Designing a nanobody against a ribonuclease P protein

How does a binder grip a surface where exposed aromatic rings lie among charged side chains? Covering the rings frees them from water, but any charge buried along the way needs a partner. This is the problem posed by the protein component of ribonuclease P from Chloroflexota. All structures and binding outcomes here come from computation, and none has been measured.

The target sequence is MKLSRSQMMCRPSDFEEIFSQGSRYSCSIMTIWIKPNPNVPTKIGFSVNRKIGNSVNRNLVRRRLRESLRKLMPDQGWTLFISAKPIIVKRTFNQILSDLKNILFSHGVSL

The starting nanobody is DVQLQASGGGSVQAGGSLRLSCVASQNIDDLYLTGWYRQVPGSQRERVALIYRDSTEYAGSVEGRFTISRDNAKNSIYLQMNNLKPEDSAVYYCRAYGEDGYWGQGTQVTVSS

Co-folded model of the target and the binder:
């Protein structure tokens, strides 16, 4: 499935619902909030703040998270927010993908 | 653990302005979503304004009159309230989301005709 620009451009209220009503999961490299949102396009947000590193490292982390979610998420039906933890810069793409896959599929996400 | 301290409320005549401030006890960069809510006695809190990164969103009743902003250097979130109406009278609360959700204590706004 593909992630479009519109799926990455969310209004603040889209994330208010997920922070208050969504399921929260945490692992060593990230915290994820996820909520089913049937019959609407999947919406995705990230927090990769300055604690993660310089702008090059932060952009790499965002790119890896986006590419992982492109492989794992359907085009419709979910709202997702990911807060990266500093240790994520020490992980490979395959490690990030594996951690995301385990969390998302245990929550019922399928292509 | 984040504490939010709201201030700037008070009494003003209709048409007047007030600026609410909310100071966070931790670095505001870790607060992904922040906003202002208000409550009239006997009602539930209602959303007034939200800010996420560079995106803002307002309740229809305040759009064009209120402006939410953040100043990361001062760990502060603001609500500029212009052209105030008696209907804007309420206790105003700031809220923030980081790893958890946090509420500030309220600040009273009273608008007289």
């Amino acid at each position: 499935m593909k992630l479009s620009r519109s799926q990455m451009m969310c209004r603040p209220s889209d994330f208010e619902e997920i922070f208050s009503q969504g399921s929260r999961y945490s692992c060593s490299i990230m915290t994820i909030w996820i909520k089913p949102n049937p019959n609407v396009p999947t919406k995705i947000g990230f927090s990769v703040n300055r604690k993660i590193g310089n702008s090059v490292n932060r952009n790499l982390v965002r790119r890896r998270l986006r590419e992982s979610l492109r492989k794992l998420m359907p085009d419709q039906g979910w709202t997702l927010f990911i807060s990266a933890k500093p240790i994520i810069v020490k992980r490979t793409f395959n490690q990030i993908l594996s951690d995301l896959k385990n969390i998302l599929f245990s929550h019922g996400v399928s292509l | 653990d984040v504490q939010l301290q709201a201030s700037g409320g008070g009494s003003v005549q209709a048409g007047g302005s007030l600026r609410l401030s909310c100071v966070a006890s931790q670095n505001i960069d870790d607060l992904y979503l922040t906003g202002w809510y208000r409550q009239v006695p006997g009602s539930q809190r209602e959303r007034v304004a939200l800010i996420y990164r560079d995106s803002t969103e307002y309740a229809g009743s305040v759009e064009g009159r209120f402006t939410i902003s953040r100043d990361n250097a001062k760990n502060s979130i603001y609500l500029q309230m212009n052209n105030l109406k008696p209907e804007d009278s309420a206790v105003y609360y700031c809220r923030a989301y980081g790893e958890d959700g946090y509420w500030g204590q309220g600040t009273q706004v009273t608008v007289s005709s």

Numbering runs sequentially along each chain, without an antibody scheme. The site centers on a target helix bearing P12, S13, F15, E16 and F19, with W33 and F81 on strands and basic residues such as R11, R24 and R50 around them. Substitutions are always in the binder. Each mutant is made from the baseline, the best design so far, and only an improvement replaces it.

We begin with Y to E at position 32, in CDR1. Next to the baseline, this mutant is predicted to bind worse. The tyrosine lies against target F19, W33, S47, F81 and S83, hydrogen bonding to S83, whereas glutamate makes no lasting contact. Losing that packing is the likely cost.

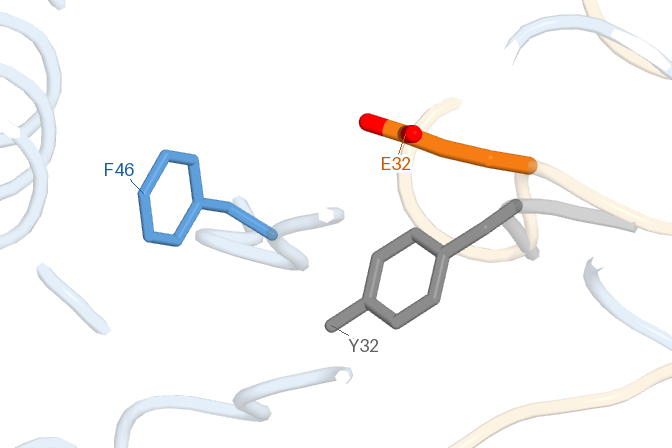
Y to E at position 32 near target F46, with the old binder overlaid on the new pose; in close-ups the old side chain is gray, the new one orange and the target's residues blue. Dashes in these pictures mark polar contacts in a single prediction; the description keeps to bonds found in a majority of the models.

Take E to D at position 57, in CDR2, with Y to F at position 97, in CDR3. The pair is neutral for predicted binding. The shorter acid keeps the salt bridge to target R11 and the hydrogen bonds to S13, and phenylalanine still rests on target F19. Both preserve the essential chemistry.

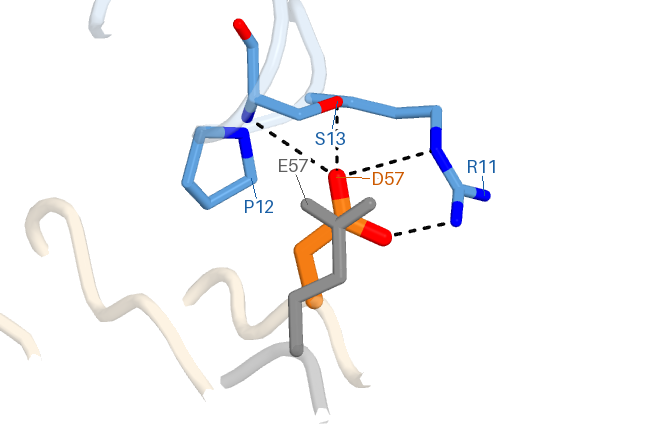
E to D at position 57, with target R11, P12 and S13.

Following L to Y at position 50 and R to H at position 53, both in CDR2, predicted binding is greatly reduced. The mutant cannot be placed reliably on the target. The leucine sat against target P12, S13 and E16, where a ring may be too bulky, but this pair cannot separate the two effects.

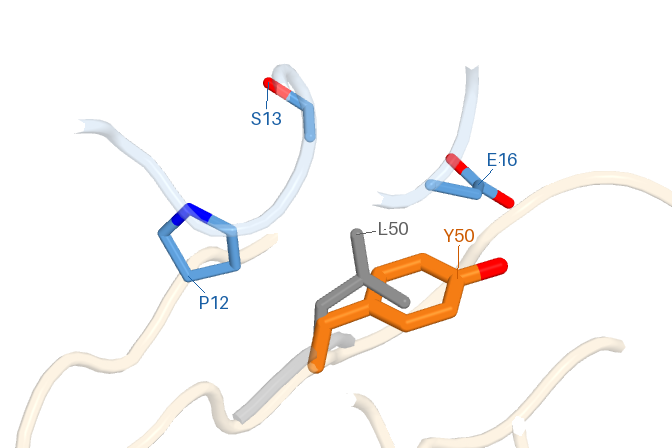
L to Y at position 50, overlaid on the earlier pose, with target P12, S13 and E16.

With E to K at position 57 and E to R at position 99, in CDR3, the mutant is a far worse predicted binder. No trustworthy pose emerges. The glutamates paired with target R11 and R24 respectively, so reversing their charges plausibly turns attraction into repulsion.

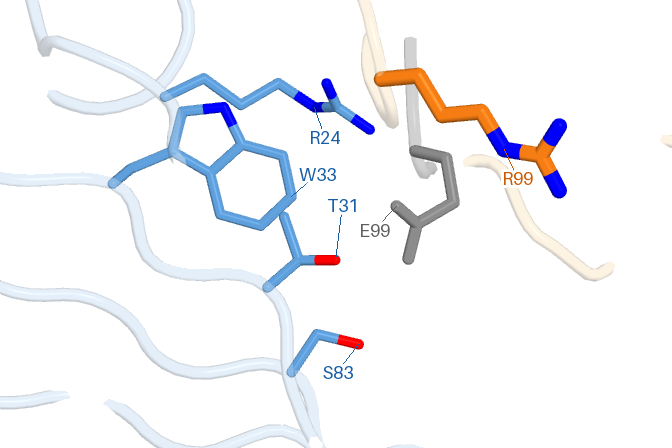
E to R at position 99, with target R24, T31, W33 and S83.

The predicted effect of D to Q at position 30, in CDR1, with Y to R at position 97 is detrimental. Glutamine touches target N49 but gives up the hydrogen bond to it and the salt bridge to K51. Arginine gains hydrogen bonds to target S20 and the F19 backbone, while binder Y32 leaves target W33. Either substitution could be responsible.

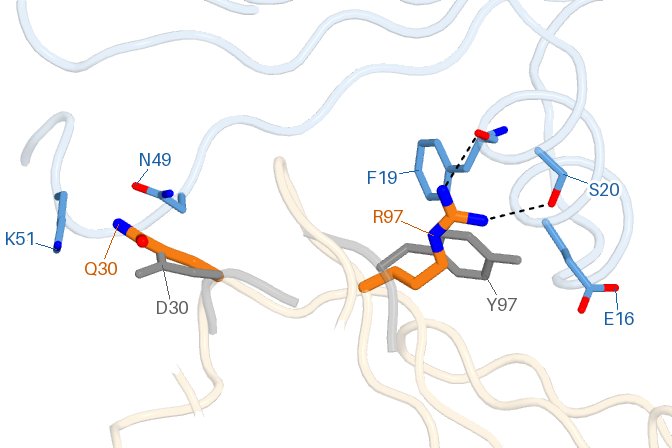
Y to R at position 97 and D to Q at position 30, with target F19, S20, N49 and K51.

With S to L at position 55, in CDR2, the mutant is predicted to bind as well as the baseline. Leucine keeps serine's contact with target P12 and also reaches C10. There is room for it, but the extra contact brings no evident gain.

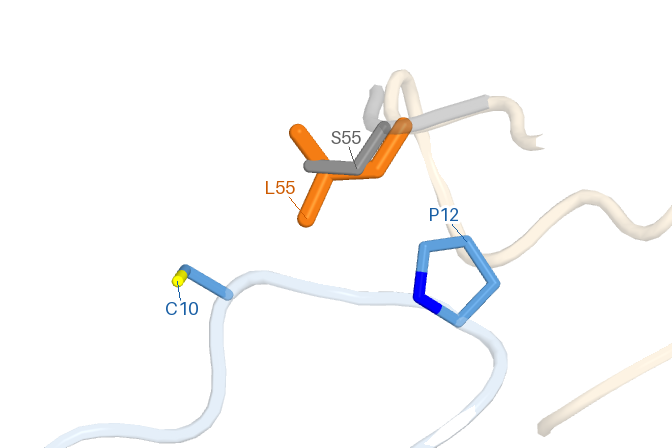
S to L at position 55, with target C10 and P12.

Applying R to P at position 53 and E to V at position 57 strongly disfavors predicted binding. The model finds no dependable pose. Removing the arginine should ease repulsion from target R62, but proline constrains the loop, and valine cannot reproduce glutamate's polar bonds to target R11 and S13.

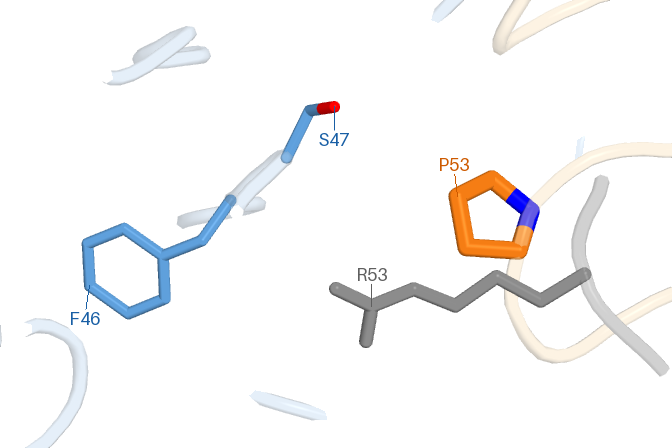
R to P at position 53, overlaid on the earlier pose, with target F46 and S47.

After E to Y at position 99, predicted binding is unaltered. The salt bridge to target R24 and the hydrogen bond to T31 go, while a backbone hydrogen bond to R24 stays. The acid itself appears dispensable here.

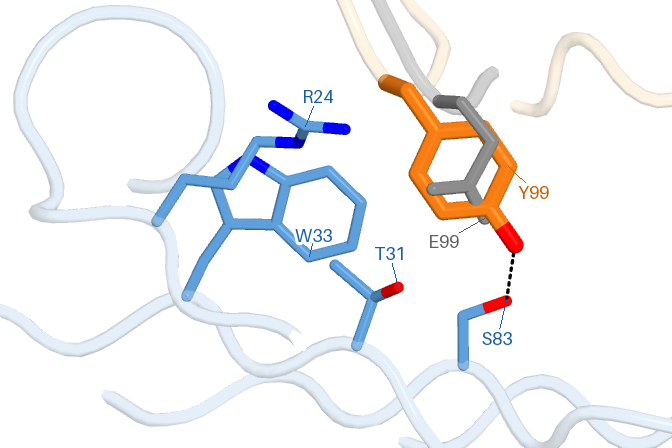
E to Y at position 99, with target R24, T31, W33 and S83.

With G to W at position 101, in CDR3, the mutant is a better predicted binder and becomes the baseline. Glycine made no stable contact, whereas tryptophan covers target E16 and F19 and hydrogen bonds to the F19 backbone. An indole suits such a spot, offering both a broad face and a donor. Nearby, binder R95 pairs with target E16 and binder Y97 reaches target W33, while binder Y32 loses contacts.

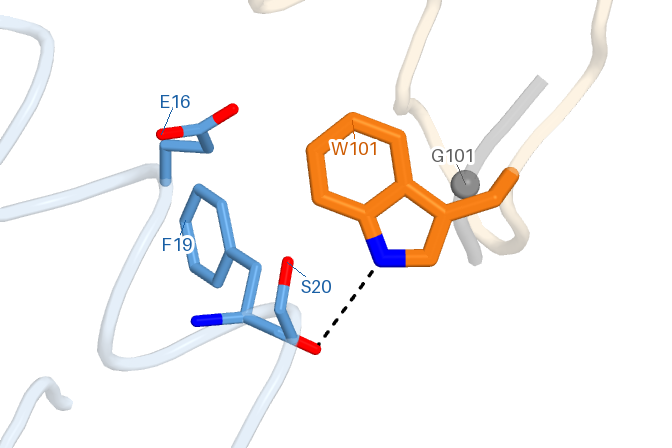
G to W at position 101, with target E16, F19 and S20.

The predicted effect of R to Y at position 53 with E to M at position 57 is severely detrimental. The complex no longer has a reliable pose. In this baseline the arginine hydrogen bonds to the backbone of target F46, and the glutamate holds target R11 and S13. Every mutant lacking an acid at 57 has fared badly, though each carries another substitution too.

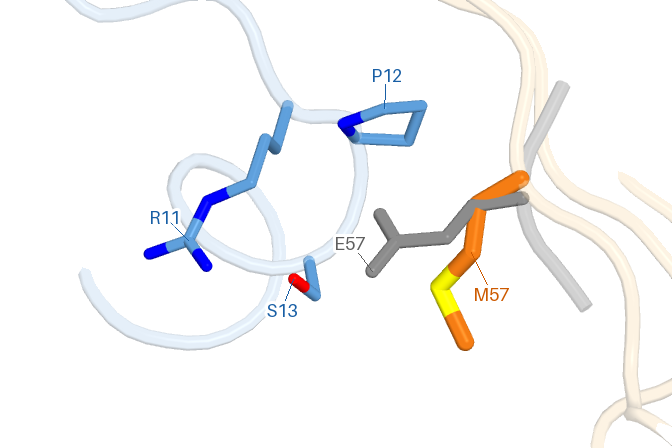
E to M at position 57, with target R11, P12 and S13.

With Y to F at position 97 alone, the mutant is predicted to bind equally well. The ring stays on target F19 and W33 and loses only its hydrogen bond to W33. The hydroxyl seems to contribute little.

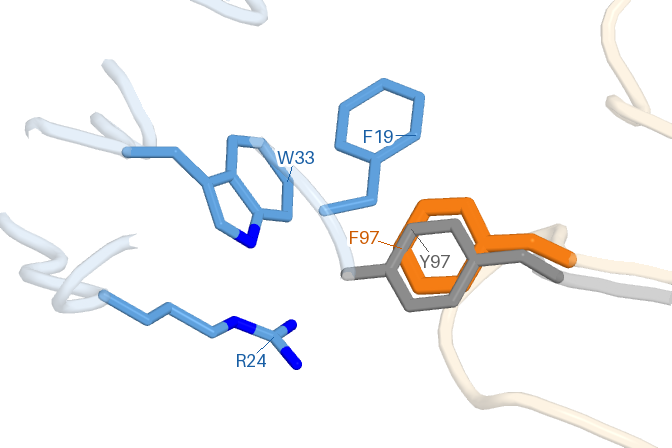
Y to F at position 97, with target F19, R24 and W33.

Combining E to Y at position 99 with W to L at position 101 disfavors predicted binding. Position 99 keeps its backbone bond to target R24, but leucine only grazes F19, and the neighboring contacts gained with tryptophan disappear. Since tyrosine at 99 was neutral earlier, the missing indole is the likelier cause.

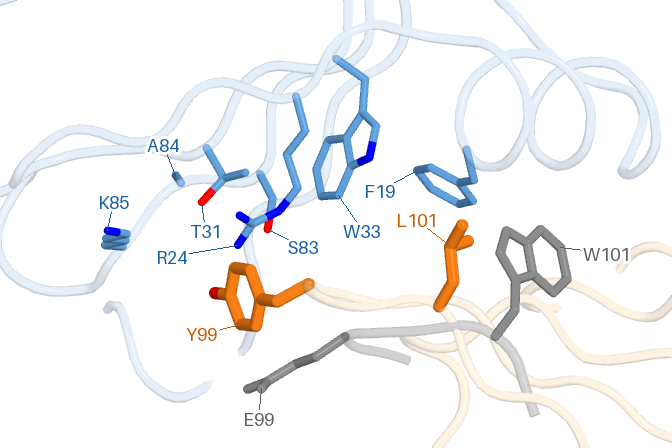
E to Y at position 99 and W to L at position 101, with target F19, R24, T31 and W33.

Following Y to D at position 32 and Y to R at position 52, in CDR2, predicted binding is enhanced, and both enter the baseline. Y32 has by now lost steady contact, so, unlike in the first mutant, there is little packing to forfeit; aspartate settles against target F19. Arginine gives up target P12, keeps F15 and donates a hydrogen bond to the F46 backbone. Neither can be credited alone.

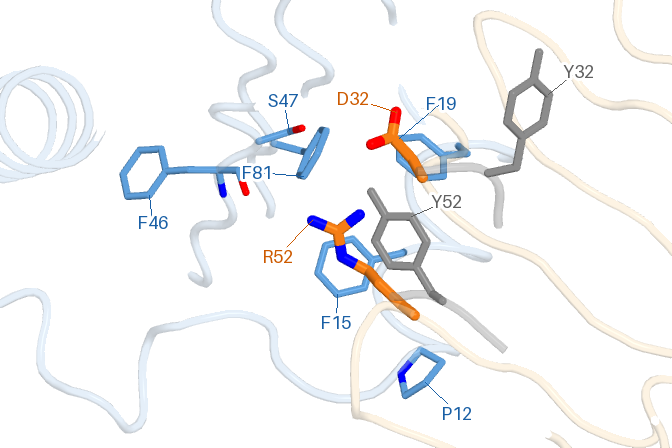
Y to R at position 52 and Y to D at position 32, with target P12, F15, F19 and F46.

With D to G at position 32, the mutant is a far worse predicted binder. It has no convincing pose. Glycine removes the side chain lying against target F19 and may also loosen CDR1.

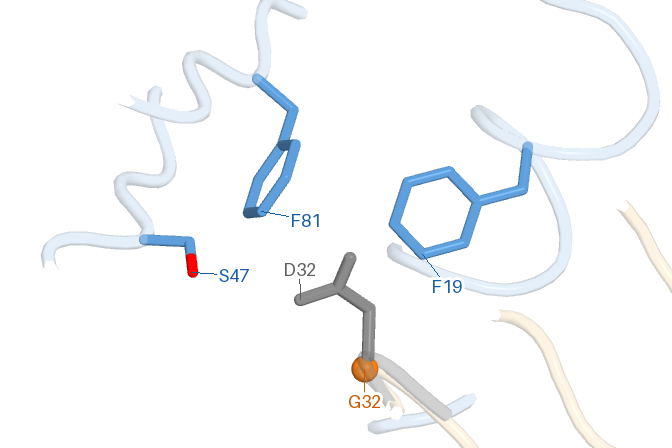
D to G at position 32, overlaid on the earlier pose, with target F19, S47 and F81.

The predicted effect of I to R at position 51, in CDR2, is detrimental. Both residues merely brush target P12, yet binder L33 loses target F15 and binder E57 loses its salt bridge to target R11. The damage looks indirect, perhaps because isoleucine supports the loop.

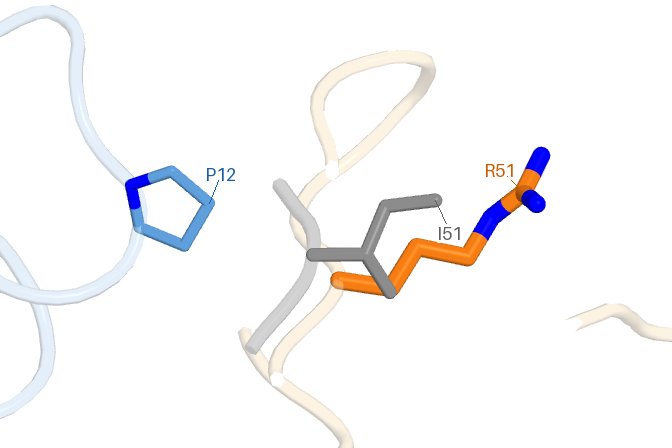
I to R at position 51, with target P12.

With L to M at position 33, in CDR1, and E to D at position 99, the mutant is predicted to bind far worse. Branched leucine nestles among target P12, F15, E16 and F19, while flexible methionine retains only E16. Aspartate loses the backbone bond to target R24. Both losses may matter.

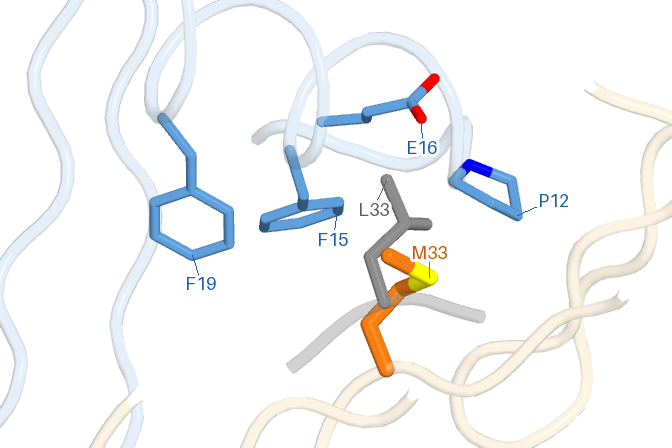
L to M at position 33, with target P12, F15, E16 and F19.

Applying Y to F at position 97 and W to F at position 101 disfavors predicted binding. F97 keeps target F19 but leaves W33. F101, smaller than tryptophan and lacking its donor, loses hold of target E16, F19 and S20. The earlier neutral result at 97 points toward position 101.

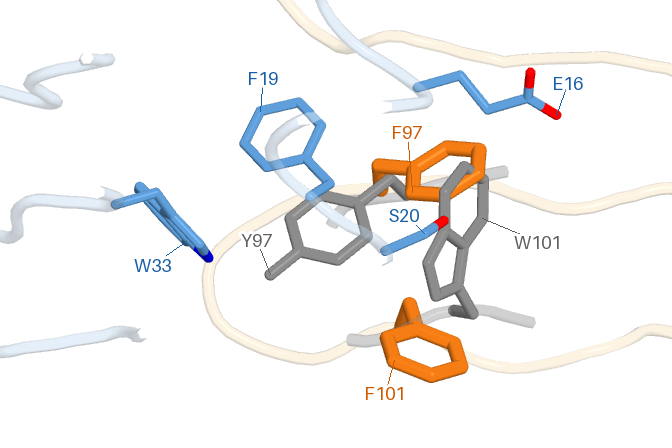
Y to F at position 97 and W to F at position 101, with target E16, F19, S20 and W33.

Following S to A at position 55 and Y to F at position 97, predicted binding is enhanced, and both are carried forward. Alanine stays on target P12 and phenylalanine on F19 and W33, each shedding a hydrogen bond, while binder D29 gains packing on target R50. The contacts do not clearly explain the improvement.

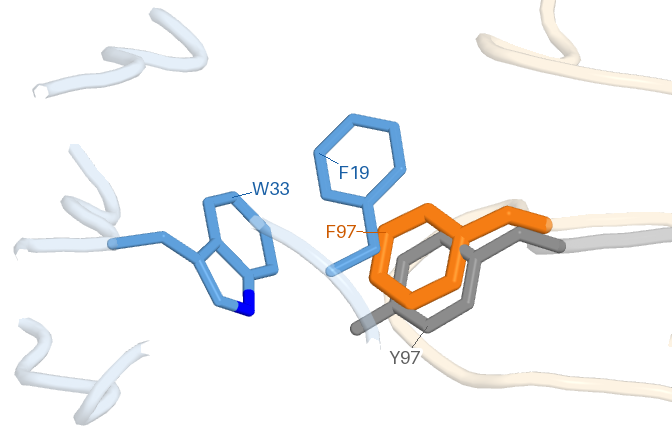
Y to F at position 97, with target F19 and W33.

With L to Y at position 50 alone, the mutant is a far worse predicted binder. Tyrosine touches target P12 and E16 but loses S13, and binder Y37 loses its hydrogen bond to target E16. This supports the earlier suspicion that a ring crowds the helix.

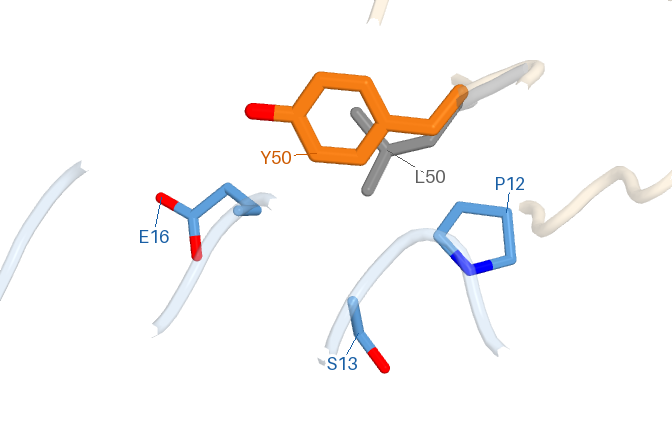
L to Y at position 50, with target P12, S13 and E16.

The best design carries D32, R52, A55, F97 and W101. It is predicted to bind far better than the start, with a confidently modelled interface. Its sequence is DVQLQASGGGSVQAGGSLRLSCVASQNIDDLDLTGWYRQVPGSQRERVALIRRDATEYAGSVEGRFTISRDNAKNSIYLQMNNLKPEDSAVYYCRAFGEDWYWGQGTQVTVSS

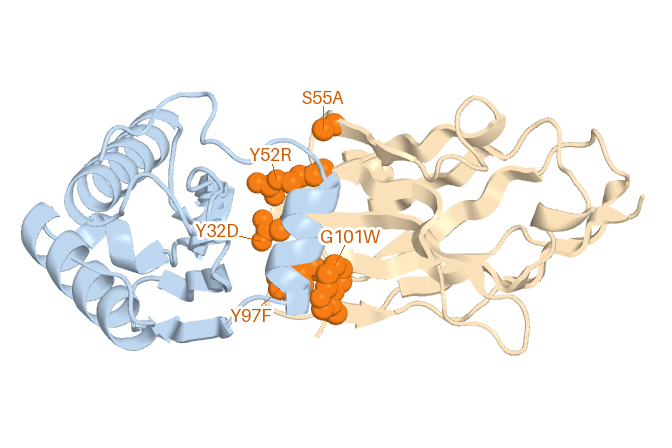
The final complex, with the target pale blue, the binder pale orange and side chains that differ from the start as orange spheres.

What does this target want? The predictions favor close nonpolar packing along its helix: leucines at binder positions 33 and 50, an aromatic ring at 97 against target F19 and W33, and tryptophan at 101 over target E16 and F19. Around that packing they favor aspartate at 32, which in the final model hydrogen bonds to target S47, together with arginine at 52, reaching the target F46 backbone. An acid at 57 beside target S13 also appears preferred. Binder D29 pairs with target R50, and framework Y37 and R47 hold target E16, though these go untested. Positions 55 and 99 tolerate some variation.

The predictions argue against tyrosine at 50, glycine at 32, arginine at 51 and, on evidence from paired substitutions, smaller side chains at 101 or positive charges facing target R11 and R24.